The surface this nanobody covered on its target, a bacterial DUF5615 domain-containing protein, had two parts: a helix face with exposed aromatic and acidic side chains, and a neighbouring strand whose backbone was available for hydrogen bonding. All structures and binding effects described here were predicted, and none were measured.

Target sequence: MRLLSDENFNGNIVRGLFLRQPSLDLLRVQDVNLLHVDDPEILEWAAKNNRILLTHDRATMPDFAYERLFKNQKMSGMFVVSDRMSVRQAIDELLLIIEVTEQSEWDAKVLYLPLD

Starting nanobody (VHH, 122 residues): AVQLQASGGGFVQPGGSLRLSCAASGFGFRVLRMGWFRQAPGKEREFVSAINFRTGRTYYADSVKGRFTISRDNSKNTVYLQMNSLRAEDTATYYCAAVVYDRGTGVADMYWGQGTQVTVSS

Modelled complex:
């Protein structure tokens, strides 16, 4: 599964994911020269590079994703991780999703964590 | 499951008006965004208008700005499209679409309704 984390995504979650799955294909916007880039441009890049976006933003980033859907623009998926989740819970739920789903299942979809 | 039911299409003379409506029904859902697309014979489906159900922000294709007005009723999970100053080129099948959050899965996804025909001819 190919992932992209936004600028404000919790670094402790990213580090913990790599500790438990060292082969994880996760890039940060910092790693691909997307710092200080507007949200619509991040989503365009993620779509072009077939990456699911990880974010804590529950309002603005999802609204731009929905706008892309209504413009018939590709949106490769988004996981909205609540900033109220513990780092351990976020890592556990993300790894479960990565293990039990395929990348293509998330095309045009936004998943909200925690899972119920 | 969520179902979208569109209505209000019909035949009208140029310069006339029509009002479309689309209601979302089902259990355990929240409407995030609703809107309208249209498709004329031999053409690709095109965006017409949308409204963000959370903020009320509206969006319009350039071809309909100033003539069409989108509105919502959150209590009825319903979107309306008021179409004024209709032209022959507005003739199409109009489709309702929605982004809907499913509380059972935690997933927001896009749903489509059945088309309603709008015909503008003298």

Numbering runs sequentially along each chain and follows no antibody scheme. In the starting model, the binder surrounded target Phe70 with Arg33, Phe37, Phe47, Ala50, Ala97, Val99 and Met110, while Leu32, Arg33, Val99 and Ala108 lay against target Tyr66. CDR2 met target Asp63, and CDR3 paired with the strand at target Val110 and Tyr112. Each mutant was made from and compared with the working design, meaning the best one up to that point.

## Mutant 1: G35L and Y101L

G35L with Y101L came out far behind in the prediction. Binder Gly35 in CDR1 had only grazed target Phe70, and Tyr101 in CDR3 had rested against target Tyr112. The mutant could not be placed reliably on the target, so there were no new contacts to read. Leucine may have been too bulky for the glycine site, but neither mutation was tested alone.

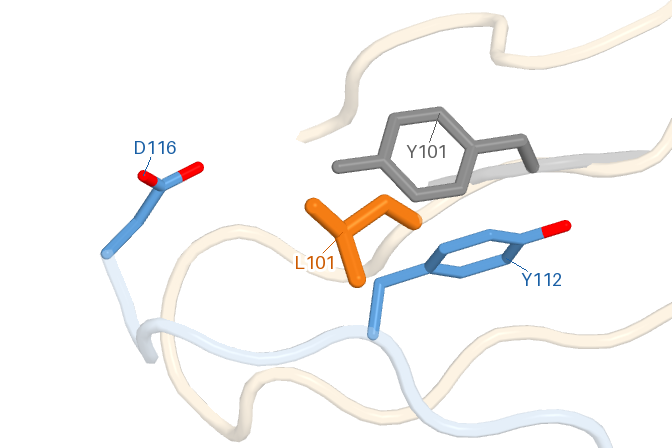
Y101L near target Tyr112 and Asp116, with the old side chain in gray, the new one in orange and target residues in blue. These views use one predicted model apiece and draw its polar contacts as dashes; some don't hold up in repeat predictions, and the text doesn't count them.

## Mutant 2: N52L

N52L, in CDR2, also came out far behind the starting design. Binder Asn52 had hydrogen-bonded to target Asp63, which a leucine side chain cannot do, and the model gave no dependable binding arrangement. That suggested the polar contact mattered, at least among the starting design's neighbouring residues.

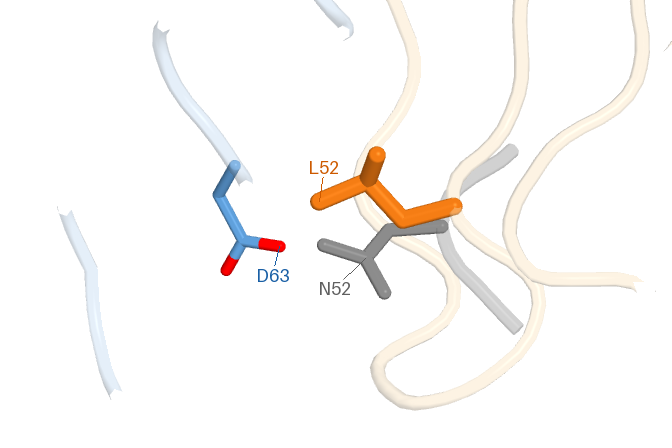
N52L beside target Asp63.

## Mutant 3: L32F and N52I

Combining L32F and N52I put the mutant far behind in the prediction. Binder Leu32 had touched target Tyr66, and isoleucine removed the amide that bonded to target Asp63. With no trustworthy complex to inspect, the lost hydrogen bond and the larger ring at position 32 were both possible causes.

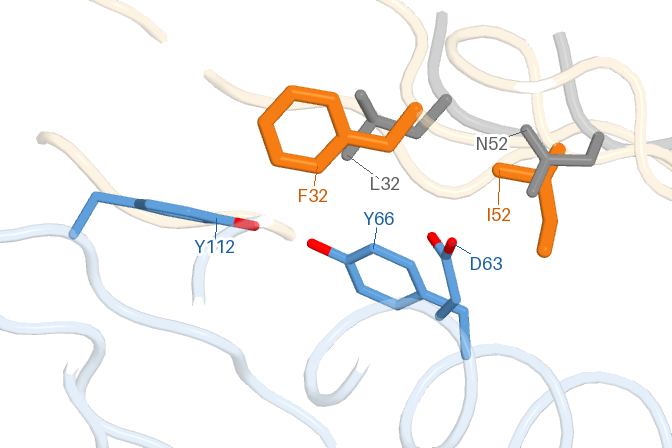
L32F and N52I with target Asp63, Tyr66 and Tyr112.

## Mutant 4: Y101F

Y101F came out about level and was not kept. Binder Phe101 lay against target Tyr112 just as the tyrosine had, so the hydroxyl appeared to contribute little there.

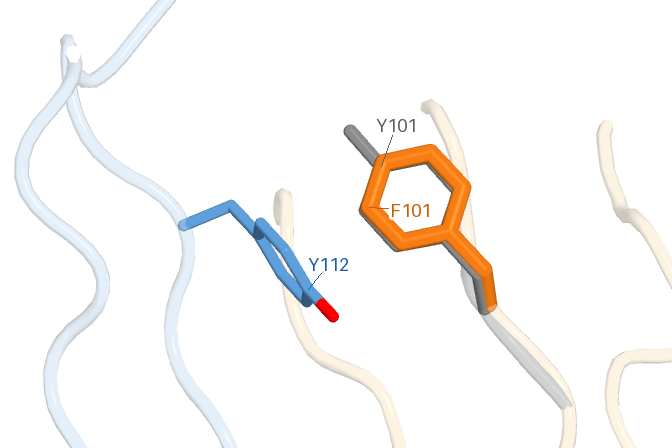
Y101F against target Tyr112.

## Mutant 5: A108V

With A108V, in CDR3, the design fell far behind in the prediction. Binder Ala108 had touched target Tyr66 and made a backbone hydrogen bond with target Val110. Valine kept both and added side-chain contact with Val110 and Tyr112, so the contacts did not explain the loss. One possibility is that a branched side chain crowded the place where CDR3 lay close to both helix and strand.

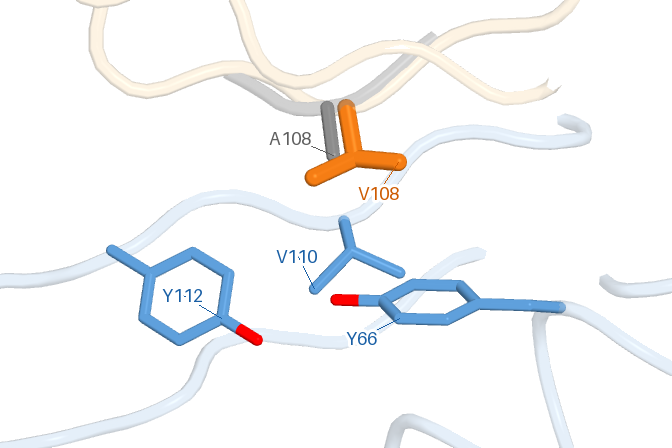
A108V among target Tyr66, Val110 and Tyr112.

## Mutant 6: G106R

G106R came out ahead in the prediction and became the working design. Binder Gly106 had offered only a backbone hydrogen bond with target Tyr112. Arginine preserved it, hydrogen-bonded to the backbone of target Pro114 and lay along Leu115. The gain probably came from extending the interface onto the loop beyond the strand, a job suited to arginine's long aliphatic stem and polar tip.

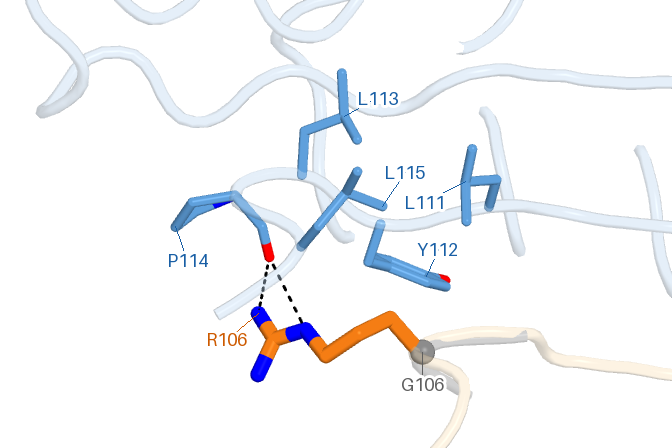
G106R alongside target Leu111, Tyr112, Leu113, Pro114 and Leu115.

## Mutant 7: A97W

A97W landed far behind the new working design. Binder Ala97, at the base of CDR3, had been part of the pocket around target Phe70, and the tryptophan version yielded no reliable complex. The large indole most likely took up room that the target's ring needed.

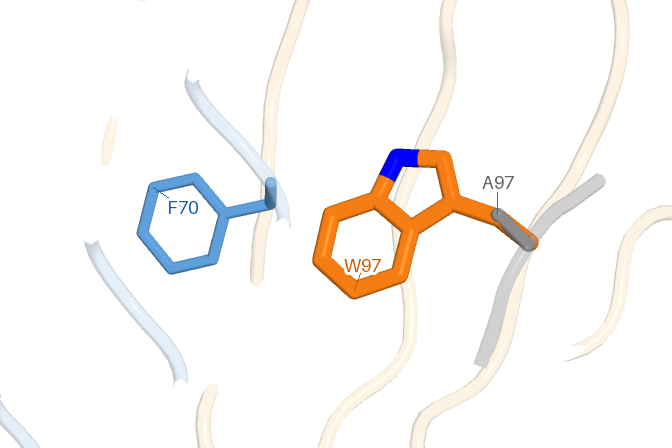
A97W next to target Phe70.

## Mutant 8: G35P

The prediction placed G35P far behind. Binder Gly35 had made only glancing contact with target Phe70, yet with proline the binding geometry became uncertain. Proline restricts the backbone and removes an amide hydrogen, so it may have distorted the floor of the pocket. Together with mutant 1, this hinted that position 35 needed to stay small.

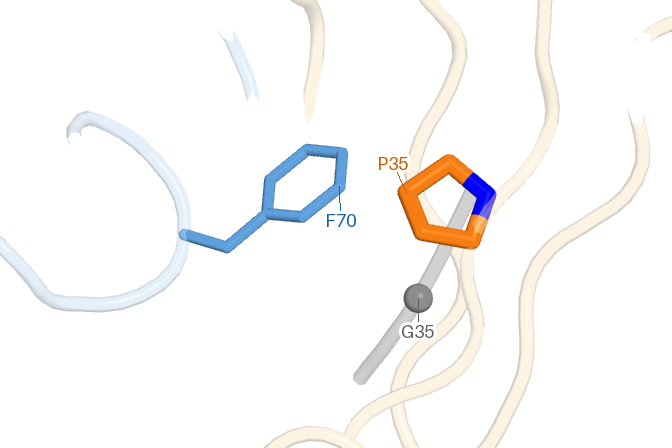
G35P near target Phe70.

## Mutant 9: V99M and V107Y

V99M and V107Y together came out far behind. Binder Val99 had touched target Tyr66 and Phe70, whereas methionine reached Tyr66 and Leu69 and lost Phe70. Binder Tyr107 kept valine's contact with target Lys109 and added Trp106 and Leu111. Loosening the fit around Phe70 was a plausible cost, although the bulk of the tyrosine could also have been responsible.

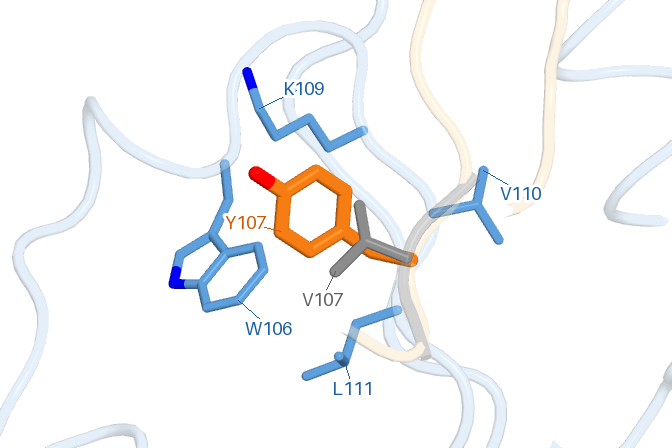
V107Y with target Trp106, Lys109, Val110 and Leu111.

## Mutant 10: R33M

R33M, in CDR1, came out ahead in the prediction and was carried forward with G106R. Binder Arg33 had hydrogen-bonded to the backbone of target Asp63 and lain across Tyr66, Glu67 and Phe70. Methionine retained only the aromatic partners, while binder Tyr59 now met target Glu67. An uncharged, flexible side chain probably suited those rings better, since burying a charge can cost more than a hydrogen bond repays.

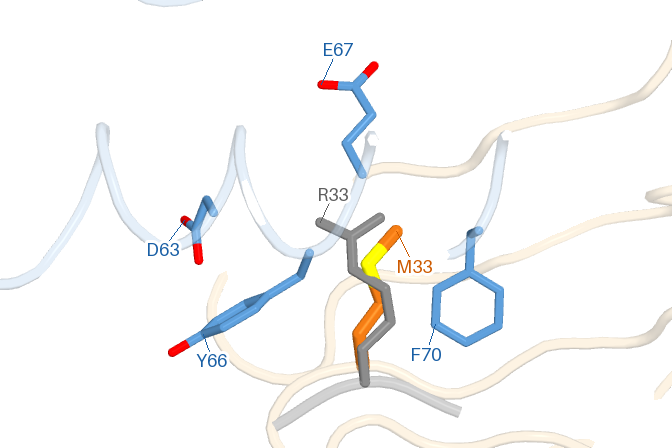
R33M facing target Asp63, Tyr66, Glu67 and Phe70.

## Mutant 11: N52Y and G104D

N52Y plus G104D finished behind the working design. Binder Tyr52 touched target Asp63 and hydrogen-bonded to its backbone, replacing the bond asparagine had made. Binder position 104 had no consistent target contact as either glycine or aspartate. The altered bond or a less flexible CDR3 could have contributed, but the contacts did not settle it.

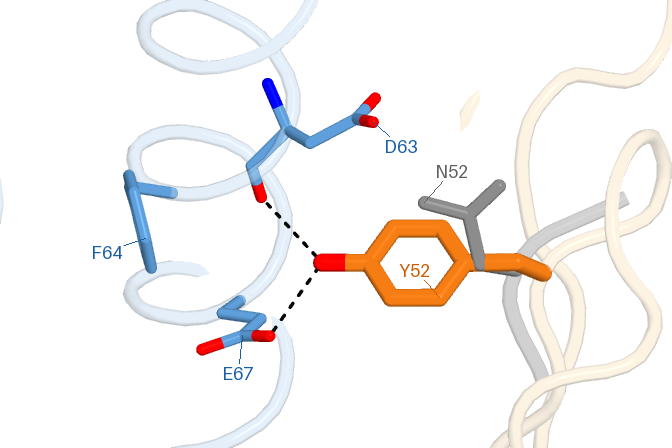
N52Y near target Asp63, Phe64 and Glu67.

## Mutant 12: Y101E and D109E

Y101E with D109E came out ahead in the prediction, and both joined the working design. Binder Glu101 still touched target Tyr112, and binder Glu109 stayed against target Lys109 but lacked the salt bridge aspartate had formed. Elsewhere, binder Val107 gained contact with target Trp106, and binder Ala108 lost contact with target Tyr66. These shifts suggested that CDR3 had settled differently, without clearly explaining the gain or showing which mutation produced it.

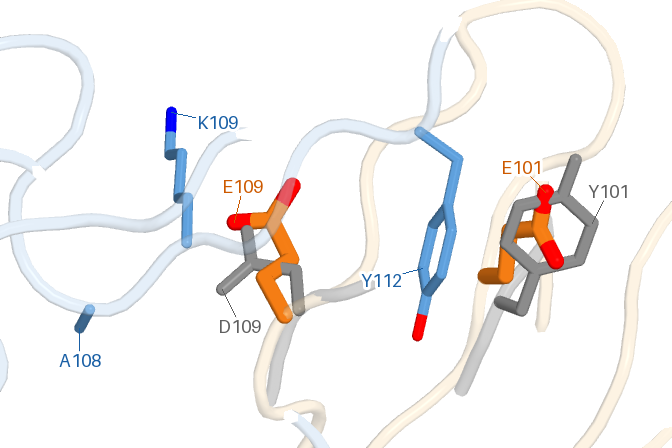
D109E and Y101E with target Ala108, Lys109 and Tyr112.

## Mutant 13: E109I

E109I left the design behind in the prediction. Isoleucine still touched target Lys109, and binder Tyr59 even gained a hydrogen bond to target Glu67. A reasonable inference was that an acidic side chain suited the lysine's surroundings better than a branched hydrophobic one, even without a direct salt bridge.

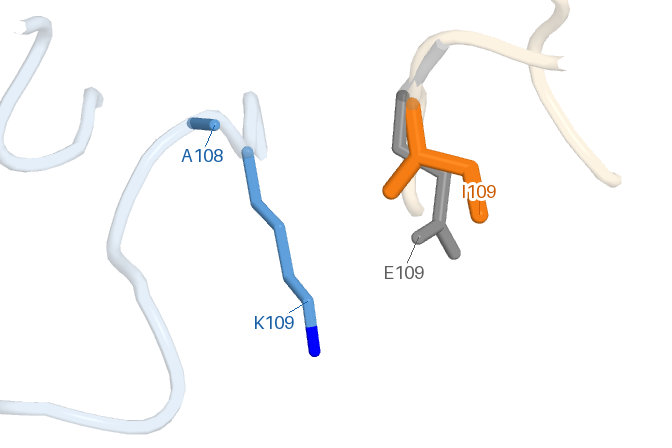
E109I beside target Ala108 and Lys109.

## Mutant 14: V107I

V107I finished roughly even with the working design, so valine stayed. Both side chains sat against target Trp106 and Lys109, and the extra carbon found no new partner.

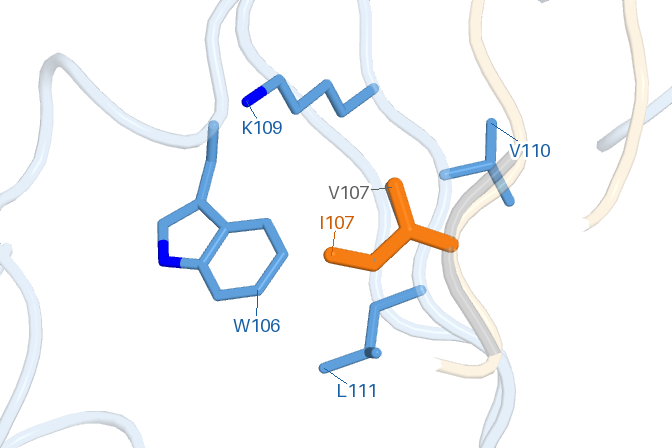
V107I with target Trp106, Lys109, Val110 and Leu111.

## Mutant 15: L32I and V107L

The pair L32I and V107L came out behind. Binder Ile32 still met target Tyr66, binder Leu107 still met target Trp106 and Lys109, and binder Ala108 regained its contact with Tyr66. Nothing in those contacts accounted for the drop. Both mutations moved a side-chain branch point, so a poorer fit at either site was possible.

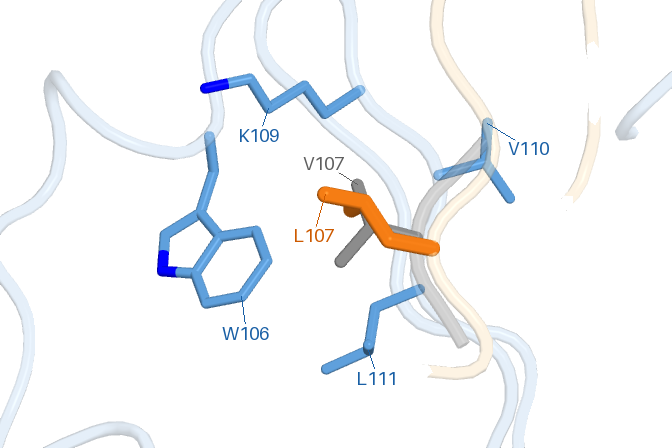
V107L near target Trp106, Lys109, Val110 and Leu111.

## Mutant 16: N52L and V99I

N52L combined with V99I came out ahead in the prediction, and both were kept. Binder Leu52 rested against target Asp63 in place of the hydrogen bond. Binder Ile99 held on to target Tyr66 and Phe70 and added Leu69, whereas the earlier methionine had reached Leu69 but given up Phe70.

N52L alone had come out far behind in mutant 2, so its effect apparently depended on context. Fuller hydrophobic contact from Ile99, or earlier changes such as R33M, may have made the hydrogen bond dispensable. Neither mutation was isolated in this background.

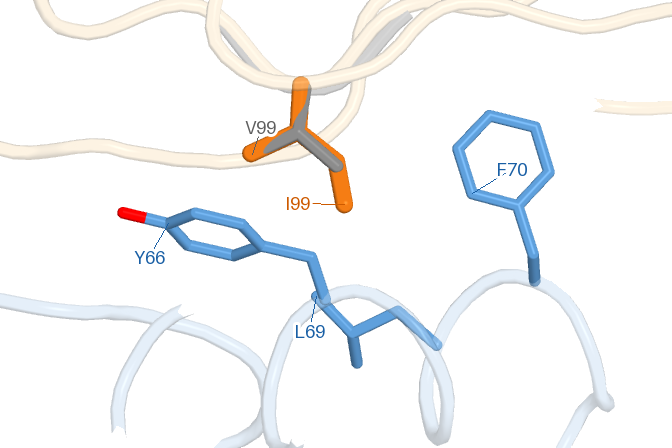
V99I against target Tyr66, Leu69 and Phe70.

## The final design

Mutant 16 was the best design overall and came out far ahead of the start in the prediction, with a confidently modelled interface. It carried R33M, N52L, V99I, Y101E, G106R and D109E. In this model, binder Arg106 also formed a salt bridge with target Asp116.

Final sequence: AVQLQASGGGFVQPGGSLRLSCAASGFGFRVLMMGWFRQAPGKEREFVSAILFRTGRTYYADSVKGRFTISRDNSKNTVYLQMNSLRAEDTATYYCAAIVEDRGTRVAEMYWGQGTQVTVSS

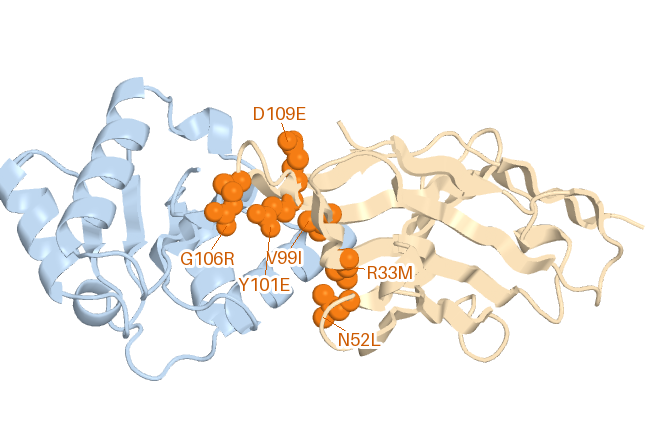
The whole final complex, with the target in pale blue, the binder in pale orange and side chains that differ from the start as orange spheres.

## What this target wants from a binder

On the helix, the predictions favored a close hydrophobic fit around target Tyr66, Leu69 and Phe70. Binder Leu32, Met33, Phe37, Phe47, Ala50, Ala97, Ile99 and Met110 supplied it, with methionine preferred to arginine at position 33 and small residues retained at 35 and 97. At the acidic edge, binder Arg54 formed a salt bridge with target Asp63, and Tyr59 touched target Glu67, though neither binder residue was varied. Position 52 favored asparagine at first and accepted leucine in the later design with Ile99.

Along the strand, the favored designs kept backbone hydrogen bonds from binder positions 106 and 108 to target Tyr112 and Val110. They had arginine at 106 to reach the target's terminal loop, valine at 107 (isoleucine did about as well), alanine at 108 and an acidic residue at 109. Binder position 101 did not need an aromatic ring, at least alongside Glu109.

The predictions argued against proline at binder position 35, tryptophan at 97, valine at 108 and isoleucine at 109, and more tentatively against giving up contact with target Phe70 from position 99. Added contacts alone were a poor guide to predicted binding, since several mutants gained them and still came out behind.